# Antibody Fv design against Paenibacillus FtsZ

The target was the cell division protein FtsZ from Paenibacillus.

Target sequence: MNREEILNALLCTIDETGLWMLATLRVANKPVAKSYLRDITNKRYIETKIQPEEKKLIPSRYSLDITTAKLEGAALIEVDRVGQTRFYKLTTLGNEVIKFREMMRNGVN

Starting heavy (HC) and light (LC) chains, each numbered sequentially: VH: QVQLQESGPGLVKPSQTLSLTCSFSGFSLSTTRGILGWIRQPSGKGLEWLAHIRSDDRKAYNPSLKSRLTISKDTSKNQVSLKITSVTAADTAVYFCAHWPEFLAPNAYWGQGTLVTVSS VL: DIQMTQSTSSLSASVGDRVTITCRASQSYYKDLNWYQQKPGKAVKLLIYYASSLRSGVPSRFSGSGSGTDYTLTISSLQQEDFATYFCQQEFKGQWTFGQGTKLEIK

The predicted pose of the binder on its target:
């Protein structure tokens, strides 16, 4: 299994919510608190006007928890605990996965 | 409100250059990471992608047609243009422009299309 | 290059039927696949993106599934307004590839 096949397989495990979280973390380029990650991800999604009624992509804590657990389990994000607060950032693999999707969507340069 | 409108010559003679313009509103290619592309459909046939252009002026072309295609944008006029050289009857189709606002958001907005007929 | 094949070019069905339209990619790829609806004289309409995400304003009777090479669009209870041509589409290394289309006709 070559690198491209591995990255493709990882993308196949990611739903829309997970993809938007990865992109949000890529733009932030620093550890962010879980509640802030939810808020910014929802804001970016609403700003695209995919859902003109301003529907939230992550409408509940349950959705947030499931998505972060899936991404963490795939080693695409990592968590650092500071007191009671969880901070999330991309792993090297997570960053590679989101860059691979961007390349495949927009083409090589 | 995102809107796209294609305009073209309607009728073009063989061997000439076909010029198409997509005028759009509700977004700007100068300030987004969006993509605007051209797709065509011959009567009774499927959709064929031709080219797209990004806000940063990166371009991609259908490899089978690349030598005949030129895509460009004019961000001050909110327009994207496509030229197809050396047209033949095989280039007769409805031509659509379509917009993808971000690489994560494949929410494609399509124009209504403009028919171009290549005939003597 | 990636090719998208819709093996059924035309499908007849009645109002109320459950309809499934299939799309096959020539290579296993991630699930960044779209479904479009086209009616004569109307703009092409995005129904499903990312294989299974429903576009706002599209009725819940539409659903998408699949990954890798095999994708499906399902209409759970066909309505009069659903008779149209349906295309799948995927991106591969900056190129956009469409299936040939499946025309859904009234029986």
């Amino acid at each position: 299994m070559n690198r491209e096949e591995i990255l493709n397989a990882l993308l196949c495990t990611i739903d829309e919510t997970g993809l938007w979280m990865l992109a949000t973390l890529r733009v932030a380029n620093k550890p962010v608190a879980k509640s802030y990650l939810r808020d910014i991800t929802n804001k970016r999604y609403i700003e695209t006007k995919i859902q003109p009624e301003e529907k939230k992509l992550i409408p509940s804590r349950y959705s947030l928890d499931i998505t972060t657990a899936k991404l963490e389990g795939a080693a695409l994000i990592e968590v650092d605990r500071v007191g009671q607060t969880r901070f999330y950032k991309l792993t090297t693999l997570g960053n590679e996965v989101i860059k691979f999707r961007e390349m495949m969507r927009n083409g090589v340069n | 409100q995102v809107q796209l409108q294609e305009s073209g010559p309607g009728l073009v003679k063989p061997s000439q250059t076909l010029s198409l313009t997509c005028s759009f509103s509700g977004f700007s290619l100068s300030t987004t990471r969006g993509i605007l592309g051209w797709i065509r459909q011959p009567s009774g046939k499927g959709l064929e992608w031709l080219a797209h252009i990004r806000s940063d002026d990166r371009k991609a072309y259908n490899p089978s047609l690349k030598s005949r295609l030129t895509i460009s944008k004019d961000t001050s006029k909110n327009q994207v243009s496509l030229k197809i050289t050396s047209v033949t009857a095989a280039d007769t189709a409805v031509y659509f422009c379509a917009h993808w606002p971000e690489f994560l958001a494949p929410n494609a907005y399509w124009g209504q299309g403009t028919l171009v007929t290549v005939s003597s | 290059d990636i090719q998208m094949t819709q093996s059924t070019s035309s499908l007849s069905a009645s109002v109320g039927d459950r309809v499934t339209i299939t799309c096959r990619a020539s290579q296993s790829y991630y699930k960044d696949l779209n479904w479009y609806q086209q009616k004569p004289g109307k703009a092409v309409k995005l129904l499903i993106y990312y294989a299974s995400s429903l576009r706002s304003g599209v009725p819940s009777r539409f659903s998408g599934s699949g990954s890798g090479t095999d994708y499906t669009l399902t209409i759970s209870s066909l309505q009069q307004e659903d008779f149209a041509t349906y295309f799948c589409q995927q991106e591969f290394k900056g190129q956009w590839t469409f299936g040939q289309g499946t025309k859904l006709e009234i029986k």

All structures and binding effects described here were predicted by computation, and none was measured.

## CDR-H3 and the light-chain contacts

The first candidate was HC A105->H + LC K93->L. The alanine had rested against target I50, while the lysine lay against target M104 and shared a backbone hydrogen bond with it. The pair was predicted to be strongly deleterious. No reliable binding pose emerged, so the contacts offered no explanation.

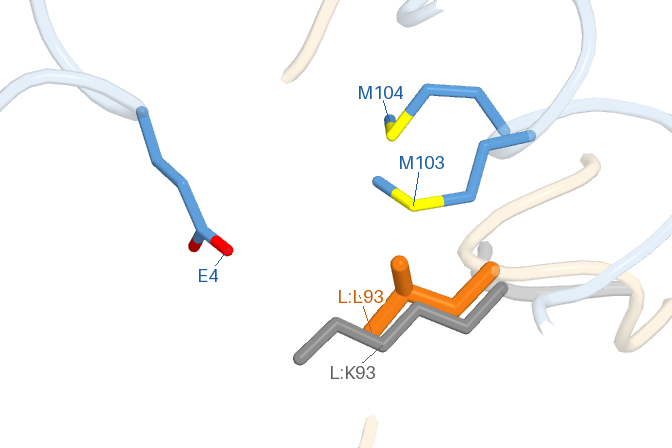
LC K93->L is shown with target E4, M103 and M104, with the old side chain gray, the new one orange and target residues blue. These views use one predicted model apiece and draw its polar contacts as dashes; the text follows the consensus of the predictions, so the two can differ.

HC R33->Q + LC Y29->L replaced an arginine that grazed target E102 and a tyrosine that lay against target N8 and M104. Predicted binding was essentially unchanged, and the starting design remained the baseline. The glutamine made no lasting contact, and the leucine only brushed N8, C12 and M104, suggesting that neither original side chain was essential.

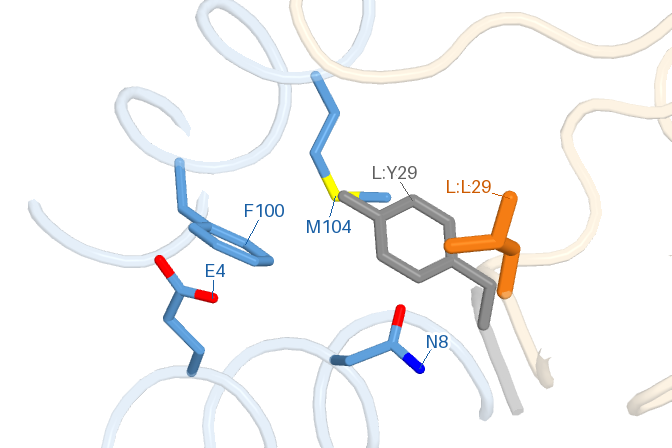
LC Y29->L is shown with target E4, N8, F100 and M104.

In LC S56->L + LC F92->L, the serine had contacted target Q51 and P52, and the phenylalanine target M104. This candidate was predicted to be neutral. LC L56 added a backbone hydrogen bond to Q51 and reached target E53 and K55, but LC L92 scarcely met M104, and HC A105 left target I50. Gains and losses may have cancelled.

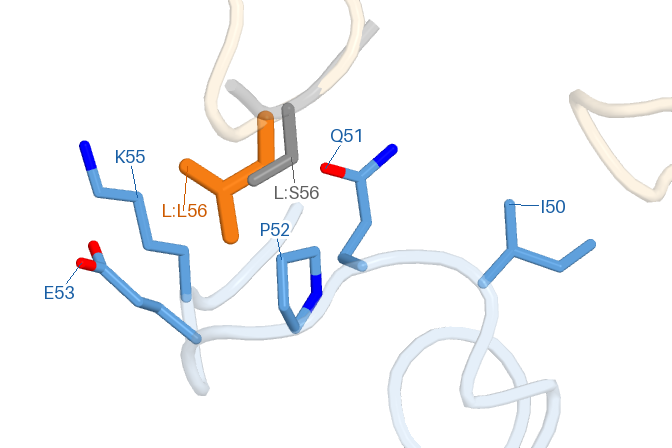
LC S56->L appears with target Q51, P52, E53 and K55.

## CDR-H2, CDR-H3 and CDR-L1

Next came HC R54->Y + HC E102->D, at an arginine that leaned on target N106 and a glutamate salt-bridged to target R44. The calculation showed no clear preference. The tyrosine kept the N106 contact and hydrogen-bonded to its backbone, while the aspartate preserved the salt bridge, so both plausibly filled the old roles.

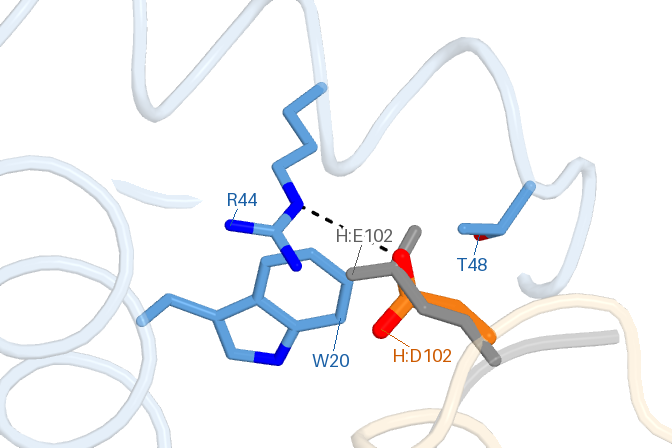
HC E102->D is drawn with target W20, R44 and T48.

HC R54->G + LC Y29->Q removed the side chain on target N106 and put an amide in place of the ring on target N8 and M104. Affinity was expected to stay about the same. The glycine lost steady contact and the glutamine touched only lightly, but HC R58 took up N106 and bonded to the backbone of target G107, perhaps compensating.

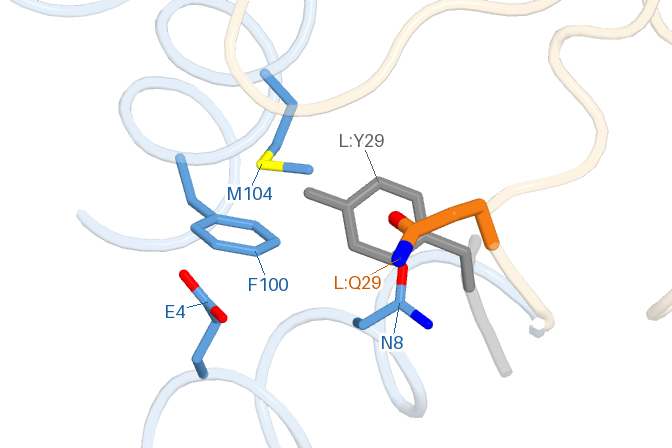
LC Y29->Q appears with target E4, N8, F100 and M104.

HC Y109->F + LC Y29->T changed a tyrosine at the edge of target T48 and K49, along with the one on target N8 and M104. The result was a far poorer predicted binder, with no dependable pose to interpret. Leucine and glutamine had been tolerated at LC 29, so loss of that ring alone was an unlikely cause.

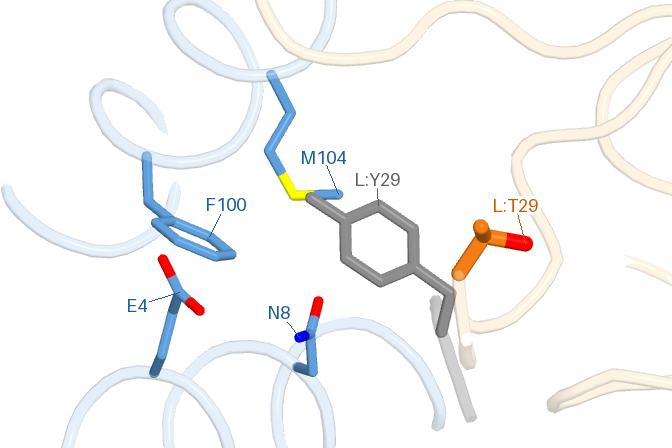
LC Y29->T is shown with target E4, N8, F100 and M104.

## The loops facing target I50 and N8

In HC I35->E + HC A105->T, the isoleucine had skimmed target N106 and the alanine had rested on target I50. Predicted binding was improved, and both mutations entered the baseline. HC E35 still only skimmed N106, and HC T105 had no steady contact. However, HC V2, HC F27 and HC Y109 now gathered around I50 as LC Y49 withdrew. Better burial of this hydrophobic side chain may have supplied the gain indirectly.

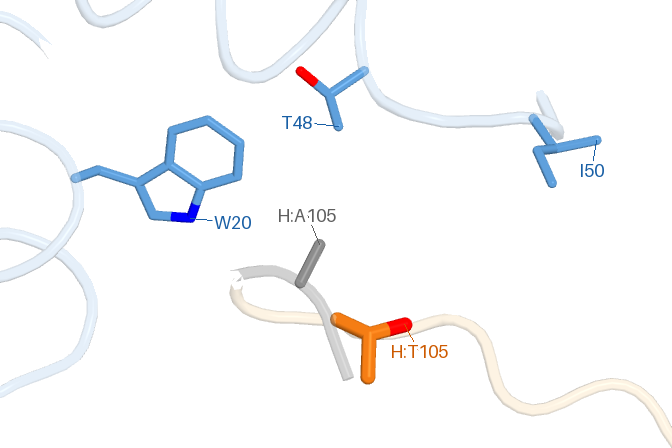
HC A105->T is drawn with target W20, T48 and I50.

HC P106->N + LC Y30->N followed. The proline had lightly touched target K49, while the tyrosine contacted target L11 and bonded through its backbone to target N8. This pair was expected to enhance affinity greatly and became the baseline. LC N30 kept those contacts, and HC N106 made only glancing ones. Nearby, HC F103 reached target I98, and HC T105 and the HC P101 backbone gained hydrogen bonds to target R105. Removing proline's backbone constraint may have let CDR-H3 settle more closely, although neither mutation was tested alone.

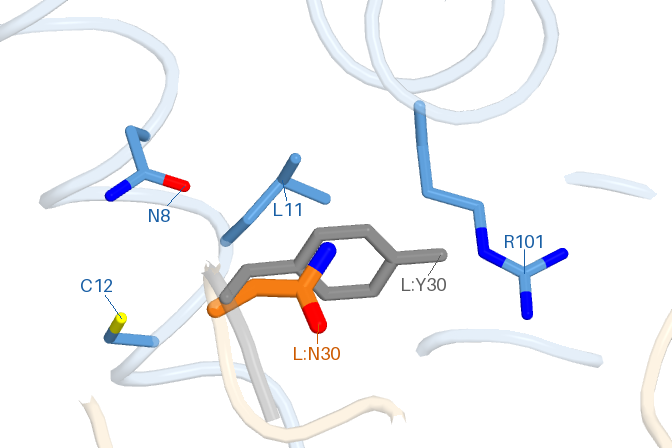
LC Y30->N appears with target N8, L11, C12 and R101.

## The surface around target W20 and R105

HC F103->Y + LC E91->W altered a ring nestled among target L19, W20, A23 and I98, and a glutamate salt-bridged to target R105. The calculation disfavored it. The tyrosine left that hydrophobic patch and hydrogen-bonded to target E102, while the tryptophan lay against R105 without pairing with its charge. Either a hydroxyl ill suited to the patch or the missing salt bridge could have been responsible.

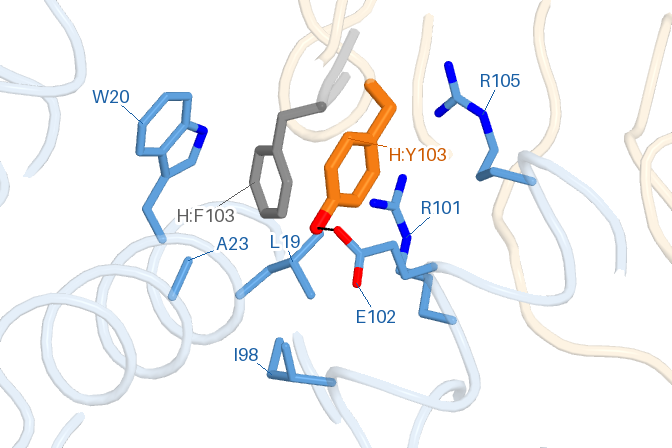
HC F103->Y is shown with target L19, W20, A23, I98 and E102.

With HC L104->F + LC E91->D, the leucine on target E16 and W20 grew larger and the acid paired with target R105 grew shorter. Predicted binding was reduced. The phenylalanine additionally reached target L19 and R101, and the aspartate kept the salt bridge, but R105 lost its packing against LC 91 and its hydrogen bonds to HC P101 and HC T105. The extra contact apparently did not repay a looser hold on this arginine.

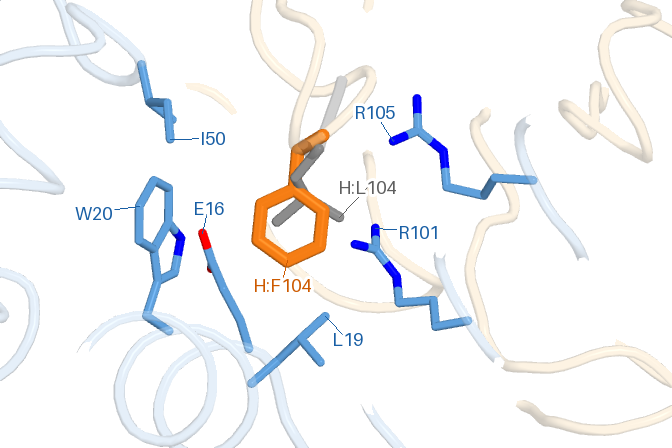
HC L104->F is drawn with target E16, L19, W20, R101 and R105.

HC P101->A + HC N107->S exchanged a proline whose backbone bonded to target R105 and an asparagine that grazed target K49 and I50. The effect was predicted to be neutral. Alanine retained the bond, which evidently did not need the proline ring, and serine stayed at the margin near target T48 and I50.

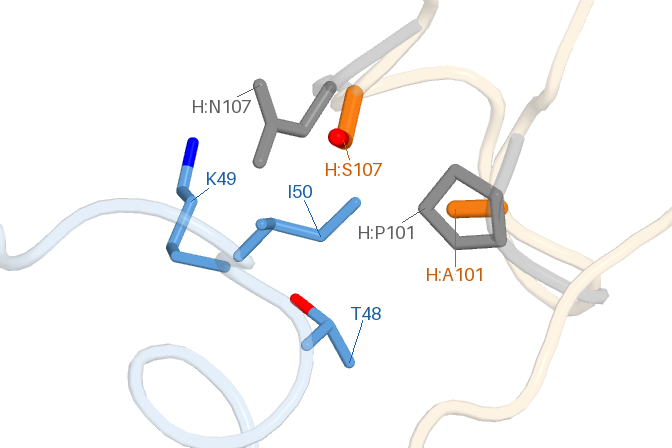
HC P101->A + HC N107->S is shown with target T48, K49 and I50.

In HC R58->M + HC E102->Y, the arginine had bonded to the backbone of target V108 and contacted target N109, while the glutamate's backbone bonded to target R105. Predicted binding was about unchanged. The tyrosine kept that bond and added packing and hydrogen bonds with target E102 and N106, whereas the methionine merely brushed V108. One mutation may have offset the other.

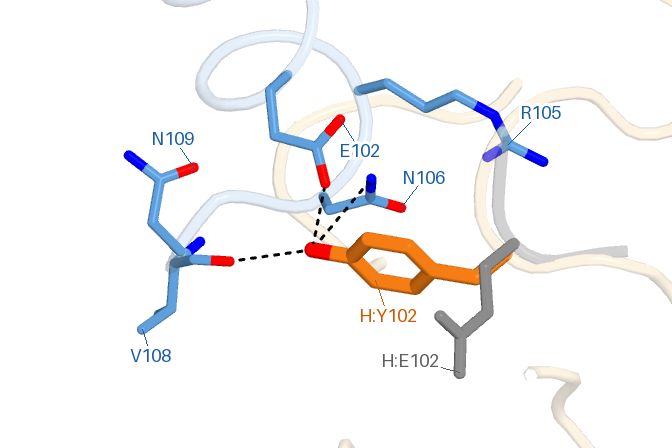
HC E102->Y appears with target E102, R105, N106, V108 and N109.

HC T105->A + LC N30->Y restored two starting residues. The threonine had hydrogen-bonded to target R105, and the asparagine had engaged target N8 and L11. The reversal was predicted to be neutral and was not carried forward. Alanine lost the bond, while tyrosine added contacts with target R101 and M104 and a bond to the R105 backbone. This pointed to HC E35 and HC N106 as sources of the earlier gains, unless the reversions had balanced each other.

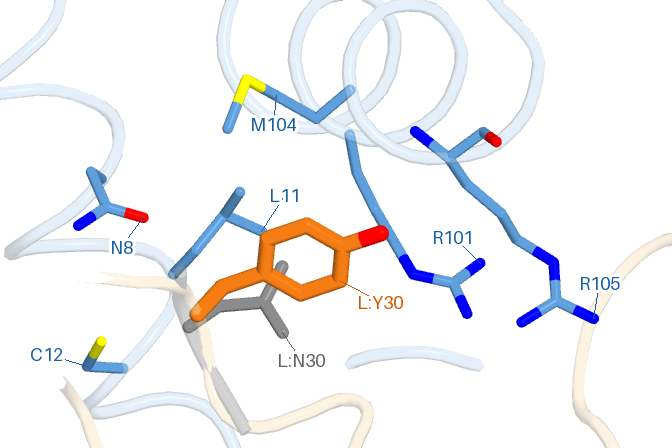
LC N30->Y is drawn with target N8, L11, R101, M104 and R105.

## The CDR-H3 tip and neighboring light-chain loops

HC F103->T + HC T105->Y replaced the ring on target L19, W20, A23 and I98 and the threonine bonded to target R105. It was strongly disfavored by the calculation. HC T103 only skimmed target R101 and R105, HC Y105 found no stable partner, and the backbone bonds from HC P101 and HC E102 to R105 disappeared. Threonine was probably too small and polar for the patch, and the bulky tyrosine may also have displaced the loop.

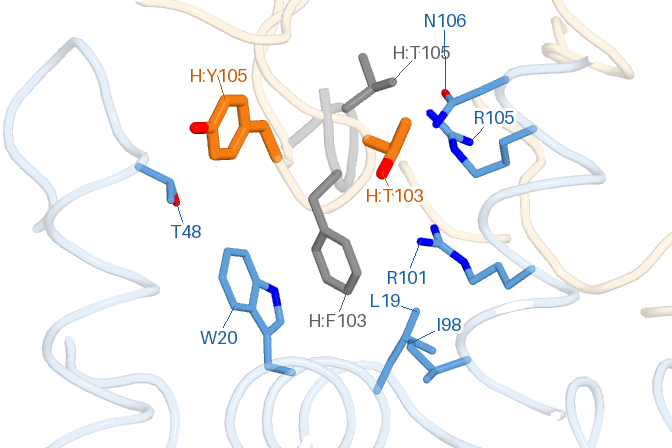
HC F103->T + HC T105->Y is shown with target L19, W20, I98, R101 and R105.

HC F103->V + LC E91->D put a smaller hydrophobic residue at the same patch and shortened the acid paired with target R105. Affinity was expected to fall sharply. Valine made only a backbone bond to R105, and this time the aspartate lost the salt bridge. Like tyrosine and threonine, valine left the patch, suggesting that both size and a nonpolar ring mattered, although each came with another mutation.

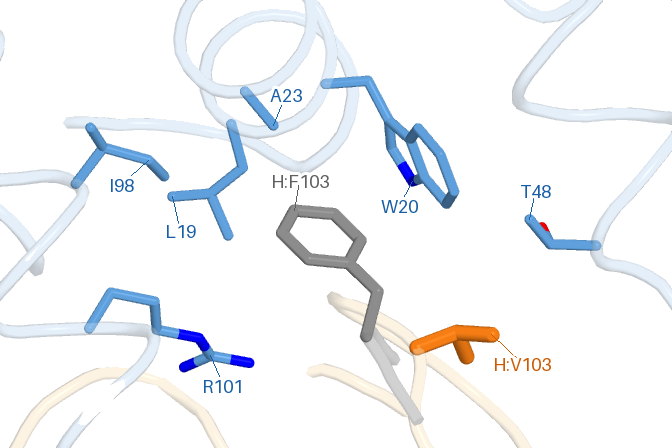
HC F103->V appears with target L19, W20, A23, I98 and R101.

HC E102->D + LC S28->R shortened the glutamate whose backbone bonded to target R105 and replaced a serine that grazed target N8. This candidate was a much poorer predicted binder. The aspartate kept its bond and the arginine touched the target only lightly, but HC F103 lost target L19 and W20, and HC P101 lost its bond to R105. HC D102 had been tolerated in the starting design, so the cause may have been LC R28 or a more sensitive CDR-H3 conformation.

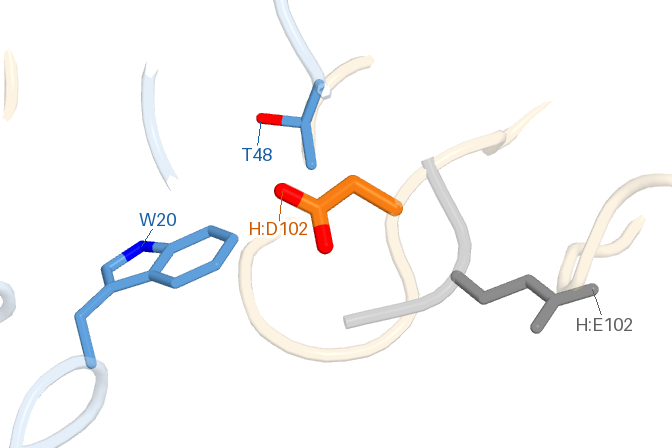
HC E102->D is drawn with target W20 and T48.

## The interface as a whole

The best design carried HC I35->E + HC A105->T + HC P106->N + LC Y30->N. It was a far better predicted binder than the starting design, with a confidently modelled interface.

Final sequence: VH: QVQLQESGPGLVKPSQTLSLTCSFSGFSLSTTRGELGWIRQPSGKGLEWLAHIRSDDRKAYNPSLKSRLTISKDTSKNQVSLKITSVTAADTAVYFCAHWPEFLTNNAYWGQGTLVTVSS VL: DIQMTQSTSSLSASVGDRVTITCRASQSYNKDLNWYQQKPGKAVKLLIYYASSLRSGVPSRFSGSGSGTDYTLTISSLQQEDFATYFCQQEFKGQWTFGQGTKLEIK

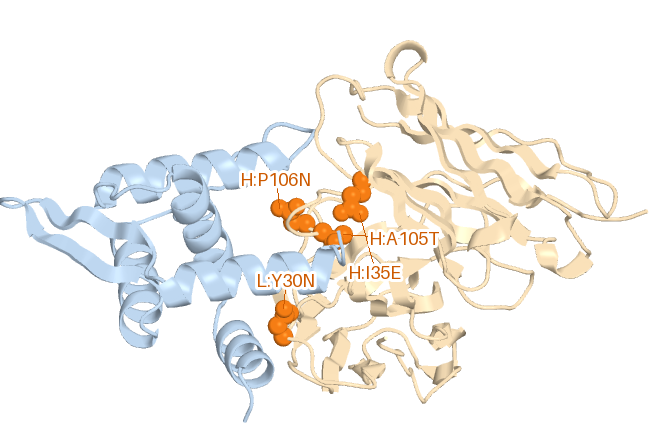
The whole final complex is shown with the target pale blue, the binder pale orange and side chains that differ from the start as orange spheres.

The predictions favored phenylalanine at HC 103 against target L19, W20, A23 and I98, with leucine beside it at HC 104. They also favored surrounding target R105 with CDR-H3 backbone hydrogen bonds and acidic side chains: glutamate at LC 91 and aspartate at LC 32, which also paired with target R101. The preferred designs enclosed target I50 with HC V2, HC F27 and HC Y109, and carried HC E35 and HC N106, whose likely effects were indirect. LC Y49 and LC S53 offered hydrogen bonds to target E16, but were never varied.

The calculations disfavored candidates that pulled HC 103 off its hydrophobic patch or broke several interactions with target R105, even when they added contacts elsewhere. The pairs containing HC H105 with LC L93, and HC F109 with LC T29, were also strongly disfavored, for unknown reasons. The mutations tried at HC 33, 54, 58 and 107 and LC 56 and 92 were tolerated, but brought no predicted gain.